# Building a Nanobody Interface on a GIY-YIG Domain-Containing Protein

The target is a GIY-YIG domain-containing protein from Bacteria; the sequence shown may be a single domain of it.

Target sequence: MEEYRYFIYILSNQSRTVFYTGVTNDLTKRVNEHRNNLTKGFTSKYNIKDLLYYEIFRDINLAIAREKQIKGGSRKKKLELIESMNKDMEDLYLKCKKSDL

Starting nanobody, numbered sequentially along the chain: QVQLVESGGGLVQAGGSLRLSCAASRSLNFQYIEGWYRQAPGKQRELVADITYVDLIKYADSVKGRFTIARDNAKNTAYLQMNSLKPEDTAVYYCNAIYLIFNFNDLWGQGTQVTVSS

Predicted starting complex, target first:
């Protein structure tokens, strides 16, 4: 039985001064595209490649609503979300790729 | 390796209550959906409830107001409180989690039987 999954995510540059929020149905693939500069636009222009935060949904309408809520929020609110999951602001993609836990 | 183990099922009279537990064998710190599904004989598995890391919750319409999902991260355990049980709630209940380190694949428990007598 297939279960659809949707992700909202926050990416950042190396200095953590810029945040980018997105939504996708394949987080690993989407983040890899950003990391290899396969997407054009804002994230490639500012080297926004590090995955700092994500949430998983099975309902696309909830995911879209959550993405809009996060995009519309202040930088302070985005920092609070990121720190709740990832207080050291580590790149979560590398953990995912290297670990068999 | 992470394993999910359900408990708390059993036989109960209509109108009664049960609390299901789903324990993970190790910490699920990486943004997991934790959910409950059920399957009655001859029927497809259906979503009962799920909860995100930030406590966004969705319930099936058939259980709204009667069932409550919760999570205790310190114990690596999710709960499904089932109140006002009806015979149509009879099914095998499965817990489910998704986490980053397994390429976002579903992790399923073995299931626990809930039987509601009239």
């Amino acid at each position: 039985m297939e279960e659809y999954r949707y992700f909202i995510y926050i990416l950042s540059n190396q200095s953590r001064t810029v945040f980018y929020t997105g939504v996708t149905n394949d987080l690993t693939k989407r983040v890899n595209e950003h990391r290899n500069n396969l997407t054009k636009g804002f994230t490639s222009k500012y080297n926004i490649k590090d995955l700092l935060y994500y949430e998983i949904f099975r309902d696309i309408n909830l995911a879209i609503a959550r993405e809009k809520q996060i995009k519309g929020g202040s930088r302070k609110k985005k920092l609070e979300l990121i720190e709740s999951m990832n207080k050291d602001m580590e790149d979560l993609y590398l953990k995912c790729k290297k670990s068999d836990l | 390796q992470v394993q999910l183990v359900e408990s708390g099922g059993g036989l109960v009279q209509a109108g009664g209550s049960l609390r299901l537990s789903c324990a993970a064998s190790r910490s699920l710190n990486f943004q997991y959906i934790e959910g409950w599904y059920r399957q009655a004989p001859g029927k497809q598995r259906e979503l009962v409830a799920d909860i995100t890391y930030v406590d966004l919750i969705k319930y099936a319409d058939s259980v709204k107001g009667r069932f409550t999902i919760a999570r205790d991260n310190a114990k690596n355990t999710a709960y499904l409180q089932m109140n006002s049980l009806k015979p149509e709630d009879t099914a095998v209940y499965y817990c489910n989690a998704i986490y980053l380190i397994f390429n976002f694949n579903d992790l399923w428990g073995q299931g626990t039987q809930v039987t509601v007598s009239s």

Every structure and every binding outcome described here is the output of a model; none has been measured at the bench.

## Step 1: L100W/N103R

Both substitutions fall in CDR3 of the binder. L100W exchanges a mid-sized aliphatic side chain for a large aromatic one, and N103R exchanges a neutral polar side chain for a long, positively charged one. The parent, here the starting design, has no reliable modelled position on the target, so no contacts can be assigned to L100 or N103.

L100W/N103R in the binder: by prediction, likely on par with the parent. The starting design stays the parent. W100 and R103 cannot be placed with confidence either, so the model offers no contacts from which to judge the new side chains.

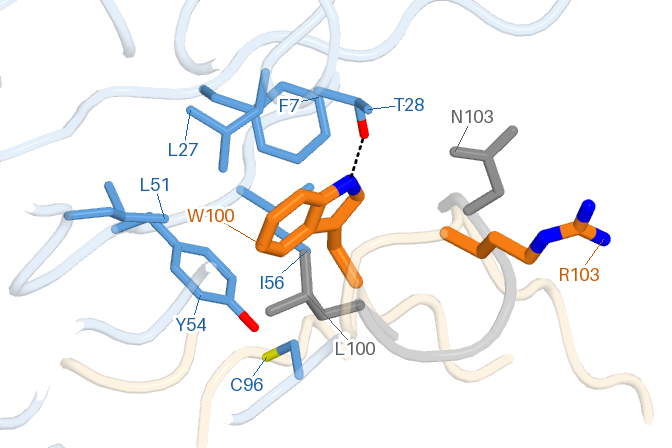
Close-up of L100W/N103R, with the old side chain gray, the new one orange and the target's residues blue, among them F7, L27, T28, L51 and Y54. Each close-up shows one of several predicted models, with close polar atoms joined by dashes; only those that persist from model to model count as bonds in the text.

## Step 2: D50L/V54I

This step moves to CDR2. D50L replaces a negatively charged side chain with a greasy one, while V54I adds a single carbon to a residue that stays aliphatic. What D50 and V54 touch in the parent is unknown, because its placement on the target is uncertain.

For D50L/V54I, predicted binding to the target is lower, and neither substitution is kept. The new pair has no dependable placement. D50L is the more drastic chemical change, since it removes a charge, but the two substitutions arrive together and their effects cannot be separated.

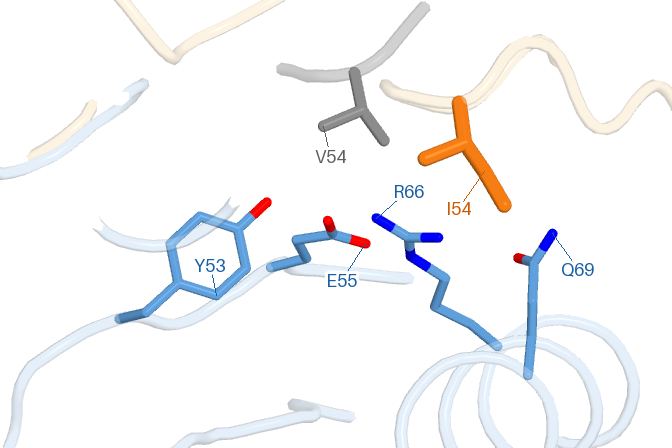
Close-up of V54I, with the target's Y53, E55, R66 and Q69 drawn.

## Step 3: L100M/F104V

Two CDR3 positions change. L100M keeps a nonpolar side chain but makes it more flexible; F104V trims an aromatic ring down to a small branched group. Neither L100 nor F104 has contacts that can be read from the parent.

Carrying L100M/F104V, the binder is predicted to bind about like the parent, which therefore remains the starting design. This time contacts do appear: M100 lies against the target's L27, T28 and Y54, and V104 against its R5 and F7. Nonpolar side chains plausibly suit the greasy parts of this surface, yet these contacts bring no predicted gain.

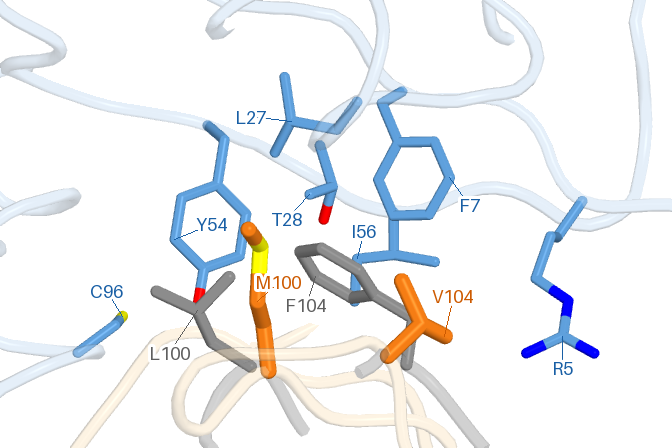
Close-up of F104V and L100M, with the target's R5, F7, L27, T28 and Y54 among the residues drawn.

## Step 4: D50N/Y53H

Both changes are in CDR2. D50N keeps the approximate size of the side chain but removes its negative charge. Y53H swaps a phenol ring for a smaller, more polar imidazole. The parent still gives no trustworthy picture of what D50 or Y53 meets on the target.

Looking at D50N/Y53H, the computed binding verdict is unfavorable, and the parent is unchanged. N50 and H53 are no better placed than the residues they replace. Loss of the charge at position 50 is a possible cause, but the contacts cannot confirm it, and Y53H may contribute.

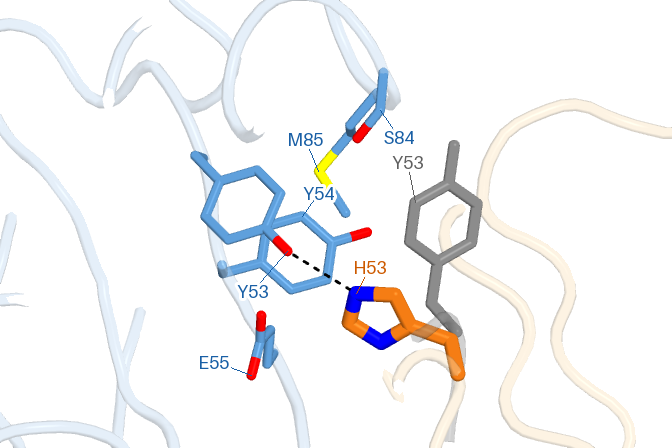
Close-up of Y53H, with the target's Y53, Y54, E55, S84 and M85 drawn.

## Step 5: Y53S/N103R

Y53S, in CDR2, cuts a large aromatic side chain down to a small hydroxyl-bearing one. N103R, in CDR3, introduces a positive charge. The parent's contacts at both positions remain undefined.

Carrying Y53S/N103R, the binder is expected to attach to the target with about equal firmness. The parent stays as it was. S53 makes no lasting contact with the target, and R103 only grazes the target's D100 and L101. Arginine and aspartate carry opposite charges, but a contact this light probably adds little.

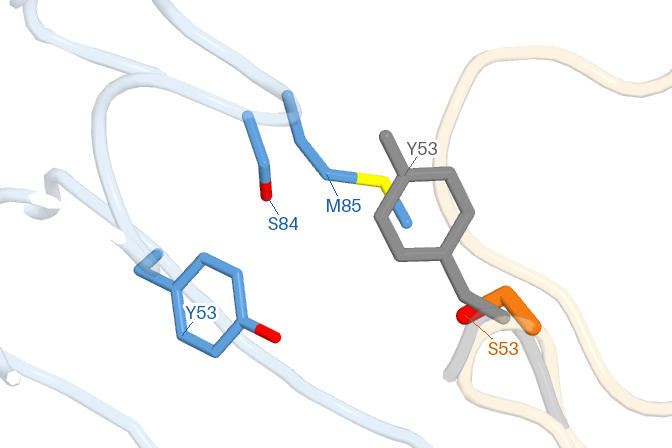
Close-up of Y53S, with the target's Y53, S84 and M85 drawn.

## Step 6: Q31L

A single substitution in CDR1 replaces a polar amide side chain with a nonpolar one of similar size. Any contact made by Q31 in the parent is hidden by the uncertain placement of the binder.

Q31L in the binder: likely a poorer binder than the parent, according to the prediction. Q31 is retained. Because this change is made alone, the predicted loss belongs to it. L31 has no reliable contacts, so the cause is open; one inference is that leucine gives up the hydrogen-bonding ability of glutamine.

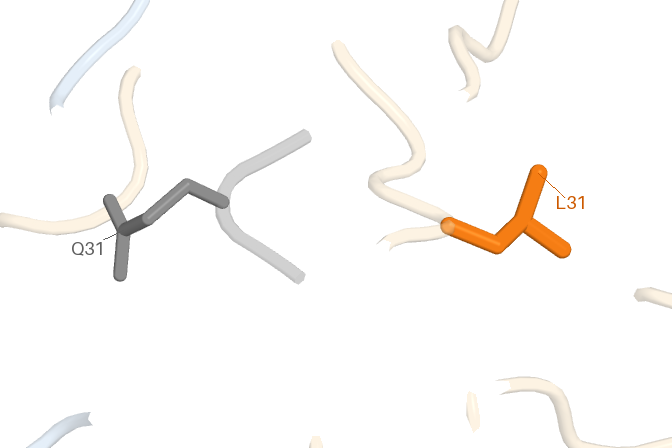
Close-up of Q31L, with the old binder laid onto the new pose and no target residue near enough to be drawn.

## Step 7: D50Q/F104W

D50Q, in CDR2, replaces the acid with a longer, neutral amide. F104W, in CDR3, enlarges one aromatic side chain into another. In the parent, neither D50 nor F104 can be tied to particular target residues.

For D50Q/F104W, predicted binding is lower, and the parent carries on without them. The model fails to settle Q50 or W104 in a dependable place. Once more, a neutral side chain at position 50 accompanies a predicted loss, which fits a need for negative charge there, although F104W clouds the comparison.

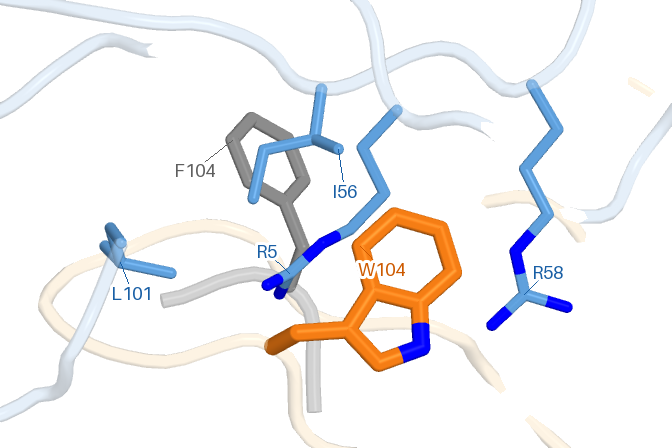
Close-up of F104W, with the old binder laid onto the new pose and the target's R5, I56, R58 and L101 drawn.

## Step 8: K58R/Y99R

K58R, in CDR2, preserves positive charge but changes the shape of the group that carries it. Y99R, in CDR3, replaces an aromatic ring with a charged chain. The parent supplies no firm contacts for either residue.

Carrying K58R/Y99R, the binder is predicted to bind worse than the parent, so K58 and Y99 both remain. The arginines have no confident contacts. As K58R conserves charge, Y99R is the larger chemical departure, but nothing here shows which one is responsible.

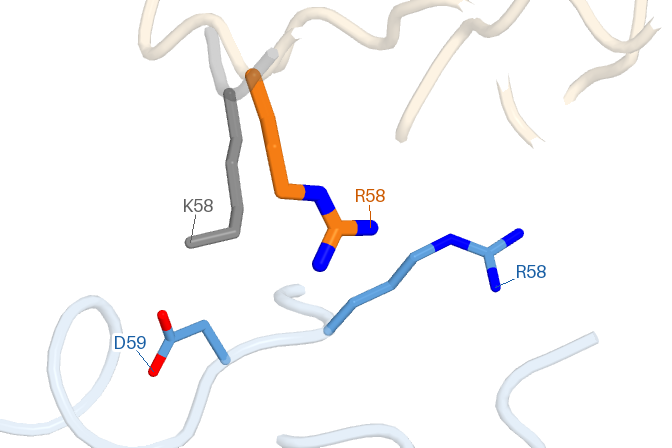
Close-up of K58R, with the target's R58 and D59 drawn.

## Step 9: I33K

In CDR1, I33K turns a branched, nonpolar side chain into a long, positively charged one. The surroundings of I33 in the parent complex are not known with any certainty.

Looking at I33K, the predicted binding verdict is unfavorable; I33 stays in the parent. The substitution stands alone, so the loss is its own, but K33 shows no reliable contacts. A plausible reading is that a charged side chain is poorly tolerated at this position.

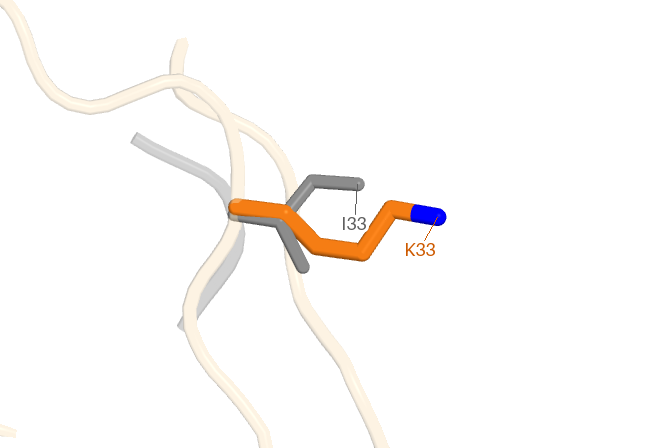
Close-up of I33K, with the old binder laid onto the new pose and no target residue near enough to be drawn.

## Step 10: I98Q

I98Q, in CDR3, exchanges a nonpolar side chain for a polar amide. I98 has no contacts that can be trusted in the parent.

Carrying I98Q, the binder is expected to attach to the target about as firmly as the parent, and I98 is kept. Q98 comes only lightly against the target's E3, R5, I56 and R58. Glutamine could in principle hydrogen-bond with such polar neighbors, but the model shows no such bond, which may be why nothing is gained.

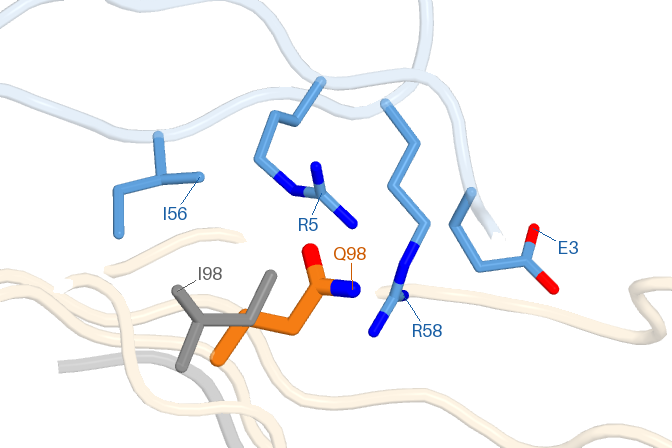
Close-up of I98Q, with the target's E3, R5, I56 and R58 drawn.

## Step 11: I33A/L100W

I33A shortens the CDR1 side chain to a single methyl group. L100W brings the large aromatic side chain to CDR3, now without N103R. The parent is still the starting design, with no confident contacts at either position.

I33A/L100W in the binder: likely a far better binder than the parent, by prediction. Both substitutions are carried forward into a new parent. W100 now rests against the target's F7, L27, T28, L51 and Y54, hydrogen-bonds to T28, and makes a backbone hydrogen bond to Y54. The backbone of A33 hydrogen-bonds to R58. A broad aromatic side chain plausibly suits this largely nonpolar patch, but L100W beside N103R gave no gain, so the improvement belongs to the pair.

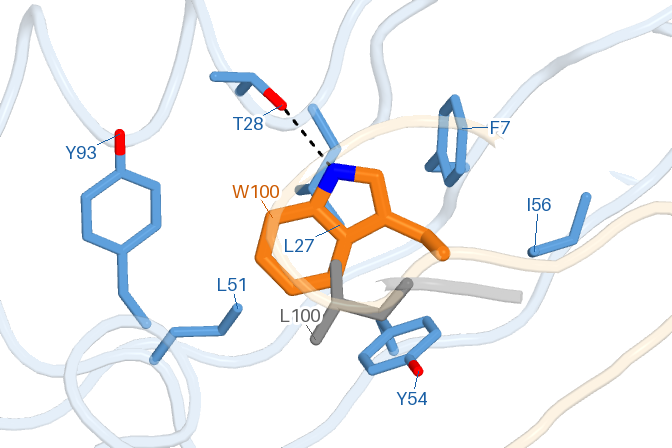
Close-up of L100W, with the target's F7, L27, T28, L51 and Y54 among the residues drawn.

## Step 12: Y99F/I101R

Two CDR3 residues change in the new parent. Y99F removes only a hydroxyl group; I101R replaces a nonpolar side chain with a long, charged one. In the parent, the binder's Y99 and I101 both lie against the target's L101.

For Y99F/I101R, predicted binding to the target is higher, and both substitutions join the parent. F99 now lightly meets the target's I56, while R101 skims its C96, S99, D100 and L101. Elsewhere, the side chain of the binder's Q31 gains a hydrogen bond to the backbone of Y54. Attraction between R101 and the acidic D100 may help, but the gain cannot be divided between the two changes.

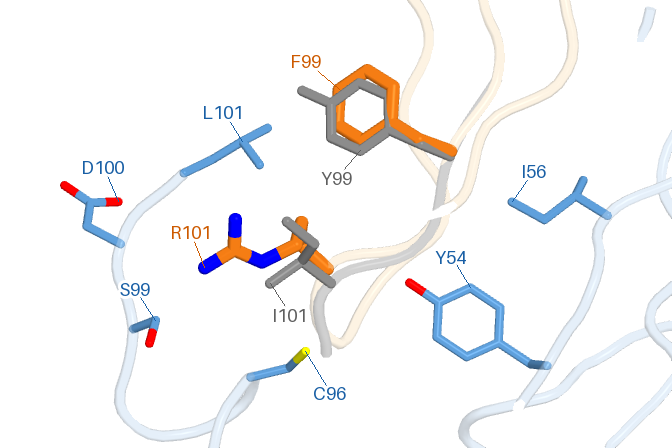
Close-up of I101R and Y99F, with the target's Y54, I56, S99, D100 and L101 among the residues drawn.

## Step 13: N105W

N105W places a bulky aromatic side chain near the end of CDR3, where the parent has a small polar one. N105 makes no lasting contact with the target.

Carrying N105W, the binder is predicted to bind about like the parent, so N105 remains. W105 finds no steady partner either. Aromatic bulk probably helps only where it has a surface to cover.

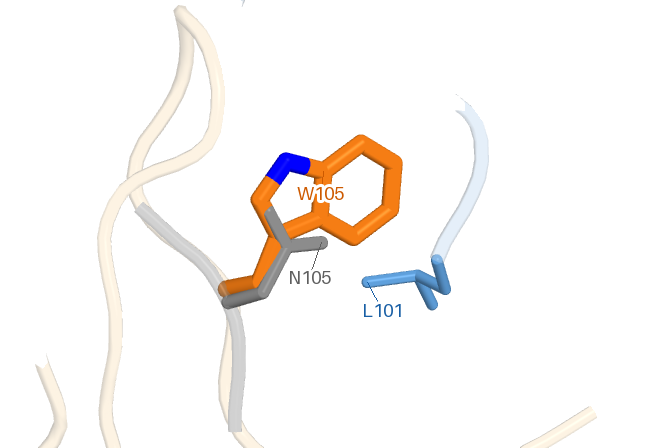
Close-up of N105W, with the target's L101 drawn.

## Step 14: L56G

In CDR2, L56G removes an entire aliphatic side chain. In the parent, L56 lies against the target's F57 and R66.

Looking at L56G, the computed binding verdict is unfavorable, and L56 is retained. G56 holds no steady contact. Q31 also loses its contact with the target's E55, while K58 gains one with L62. The likely reason for the loss is that glycine has no side chain with which to replace leucine's nonpolar contact.

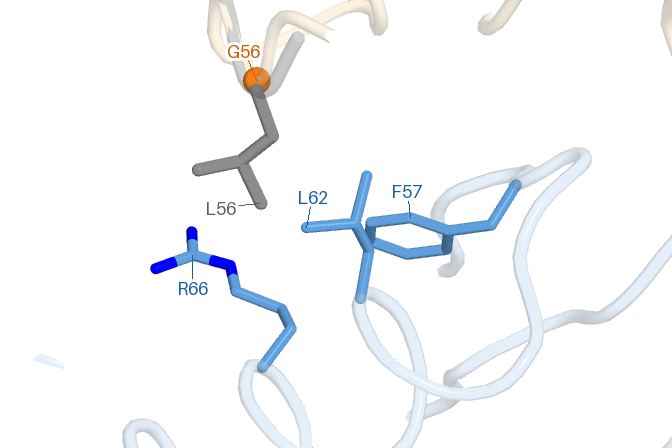
Close-up of L56G, with the target's F57, L62 and R66 drawn.

## Step 15: E34V

E34V, in CDR1, replaces a negatively charged side chain with a small nonpolar one. The parent's E34 reaches the target through its backbone, which hydrogen-bonds to R58.

Carrying E34V, the binder is predicted to attach to the target more firmly, and V34 enters the parent. The backbone hydrogen bond to R58 is still present. The change is made alone, so the gain is its own, but the listed contacts do not explain it.

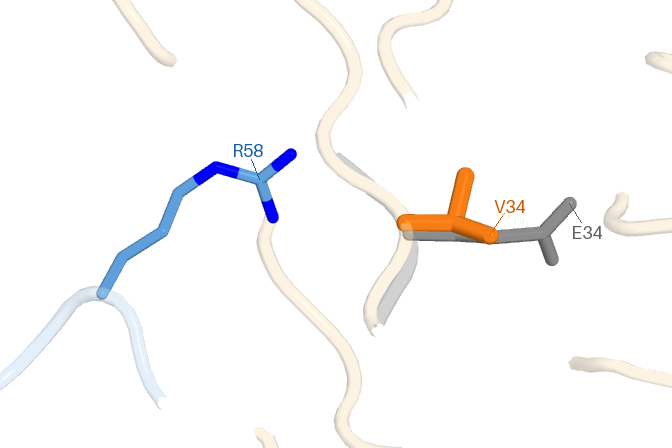
Close-up of E34V, with the target's R58 drawn.

## Step 16: V34P/F104L

V34P puts a ring-constrained residue into CDR1, and F104L replaces an aromatic side chain in CDR3 with an aliphatic one. In the parent, V34 makes its backbone hydrogen bond to R58, whereas F104 has no steady contact with the target.

V34P/F104L in the binder: likely a poorer binder than the parent, by prediction. Neither is carried forward. P34 keeps the backbone bond to R58, and L104 gains contact with the target's L101. Q31 also hydrogen-bonds to the backbone of I56, A33 makes a backbone bond to R58, and R45 touches M1. These added contacts leave the predicted loss unexplained.

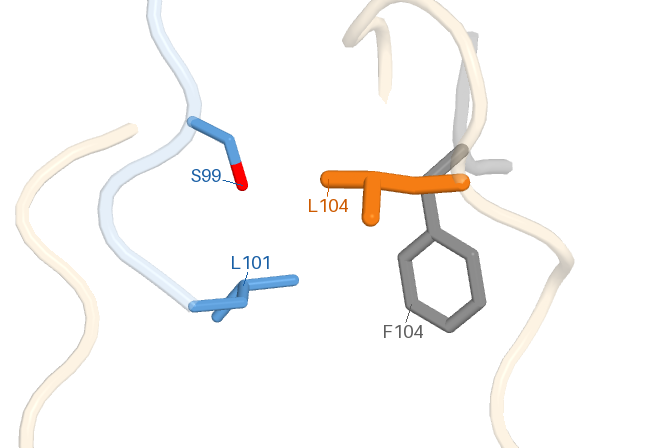
Close-up of F104L, with the target's S99 and L101 drawn.

## Step 17: D50N/N96S

D50N, in CDR2, neutralizes an acid; N96S, in CDR3, shortens a polar side chain. Both old residues meet the target's R58: D50 through close contact and a salt bridge, N96 through hydrogen bonds from both its backbone and its side chain.

For D50N/N96S, predicted binding is much lower, and the parent keeps D50 and N96. The modelled complex loses its confident placement. Neutral asparagine cannot form the salt bridge that aspartate makes with arginine, a likely part of the loss, though N96S may share in it.

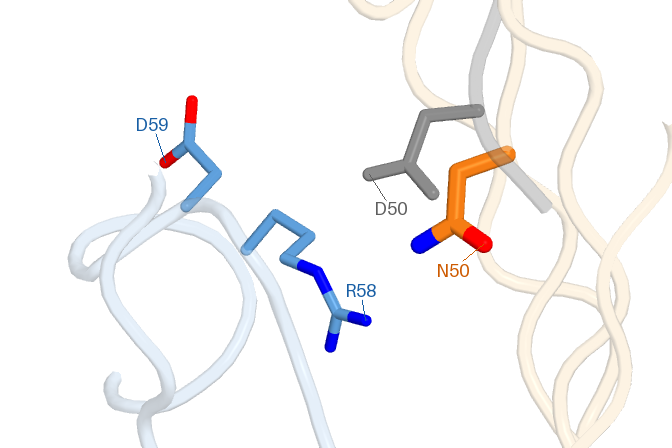
Close-up of D50N, with the target's R58 and D59 drawn.

## The resulting design

The overall best is the parent established by E34V. It carries I33A, E34V, Y99F, L100W and I101R, and is predicted to bind far better than the starting design.

Final nanobody: QVQLVESGGGLVQAGGSLRLSCAASRSLNFQYAVGWYRQAPGKQRELVADITYVDLIKYADSVKGRFTIARDNAKNTAYLQMNSLKPEDTAVYYCNAIFWRFNFNDLWGQGTQVTVSS

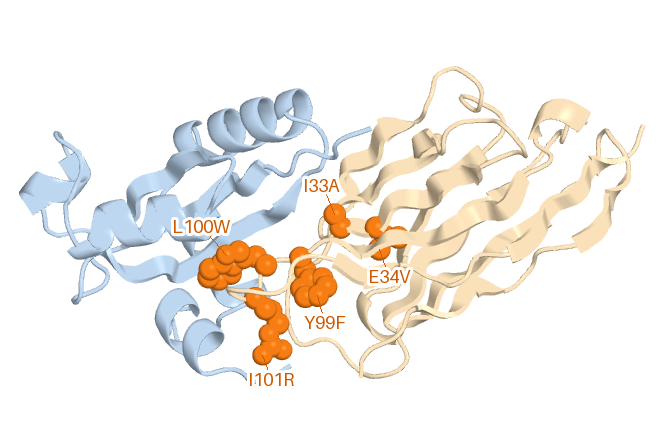
The whole final complex, with the target pale blue, the binder pale orange and the side chains that differ from the start shown as orange spheres.

## What this target wants from a binder

The predictions favor a binder that grips the target's R58 and also covers its nonpolar surface. At R58, the clearest requirement is negative charge at position 50. D50 forms a salt bridge there, and leucine, asparagine and glutamine all accompany predicted losses, though always beside another change. N96 adds hydrogen bonds, Y37 another, and L47 nonpolar contact; the backbone of V34 completes the grip. Valine is favored over glutamate at position 34, for reasons the contacts do not reveal.

The nonpolar patch favors a large aromatic side chain at position 100. In the final model, W100 covers F7, L27, L51, Y54, Y93 and C96 and hydrogen-bonds to T28. Its benefit appears alongside I33A, not alongside N103R, so tryptophan alone is not shown to be enough. At position 33, small alanine belongs to the successful pair, while lysine is best avoided.

Around this core, position 56 needs nonpolar bulk against F57 and R66, and glycine is a poor choice. Position 31 favors glutamine over leucine. K58 forms a salt bridge with D59; arginine is not a proven substitute, since it was tried only with Y99R. F99 and R101 are favored as a pair, with R101 reaching S99 and L101. D106 pairs with R5 but also lies near the like-charged E3, so its net value is uncertain.

Bulk without a partner is of little use, as W105 shows. Nor do extra contacts guarantee stronger predicted binding: V34P/F104L gains several and still fares worse. The predictions favor keeping the charged and polar grip on R58 intact while fitting nonpolar side chains to the surfaces that can receive them.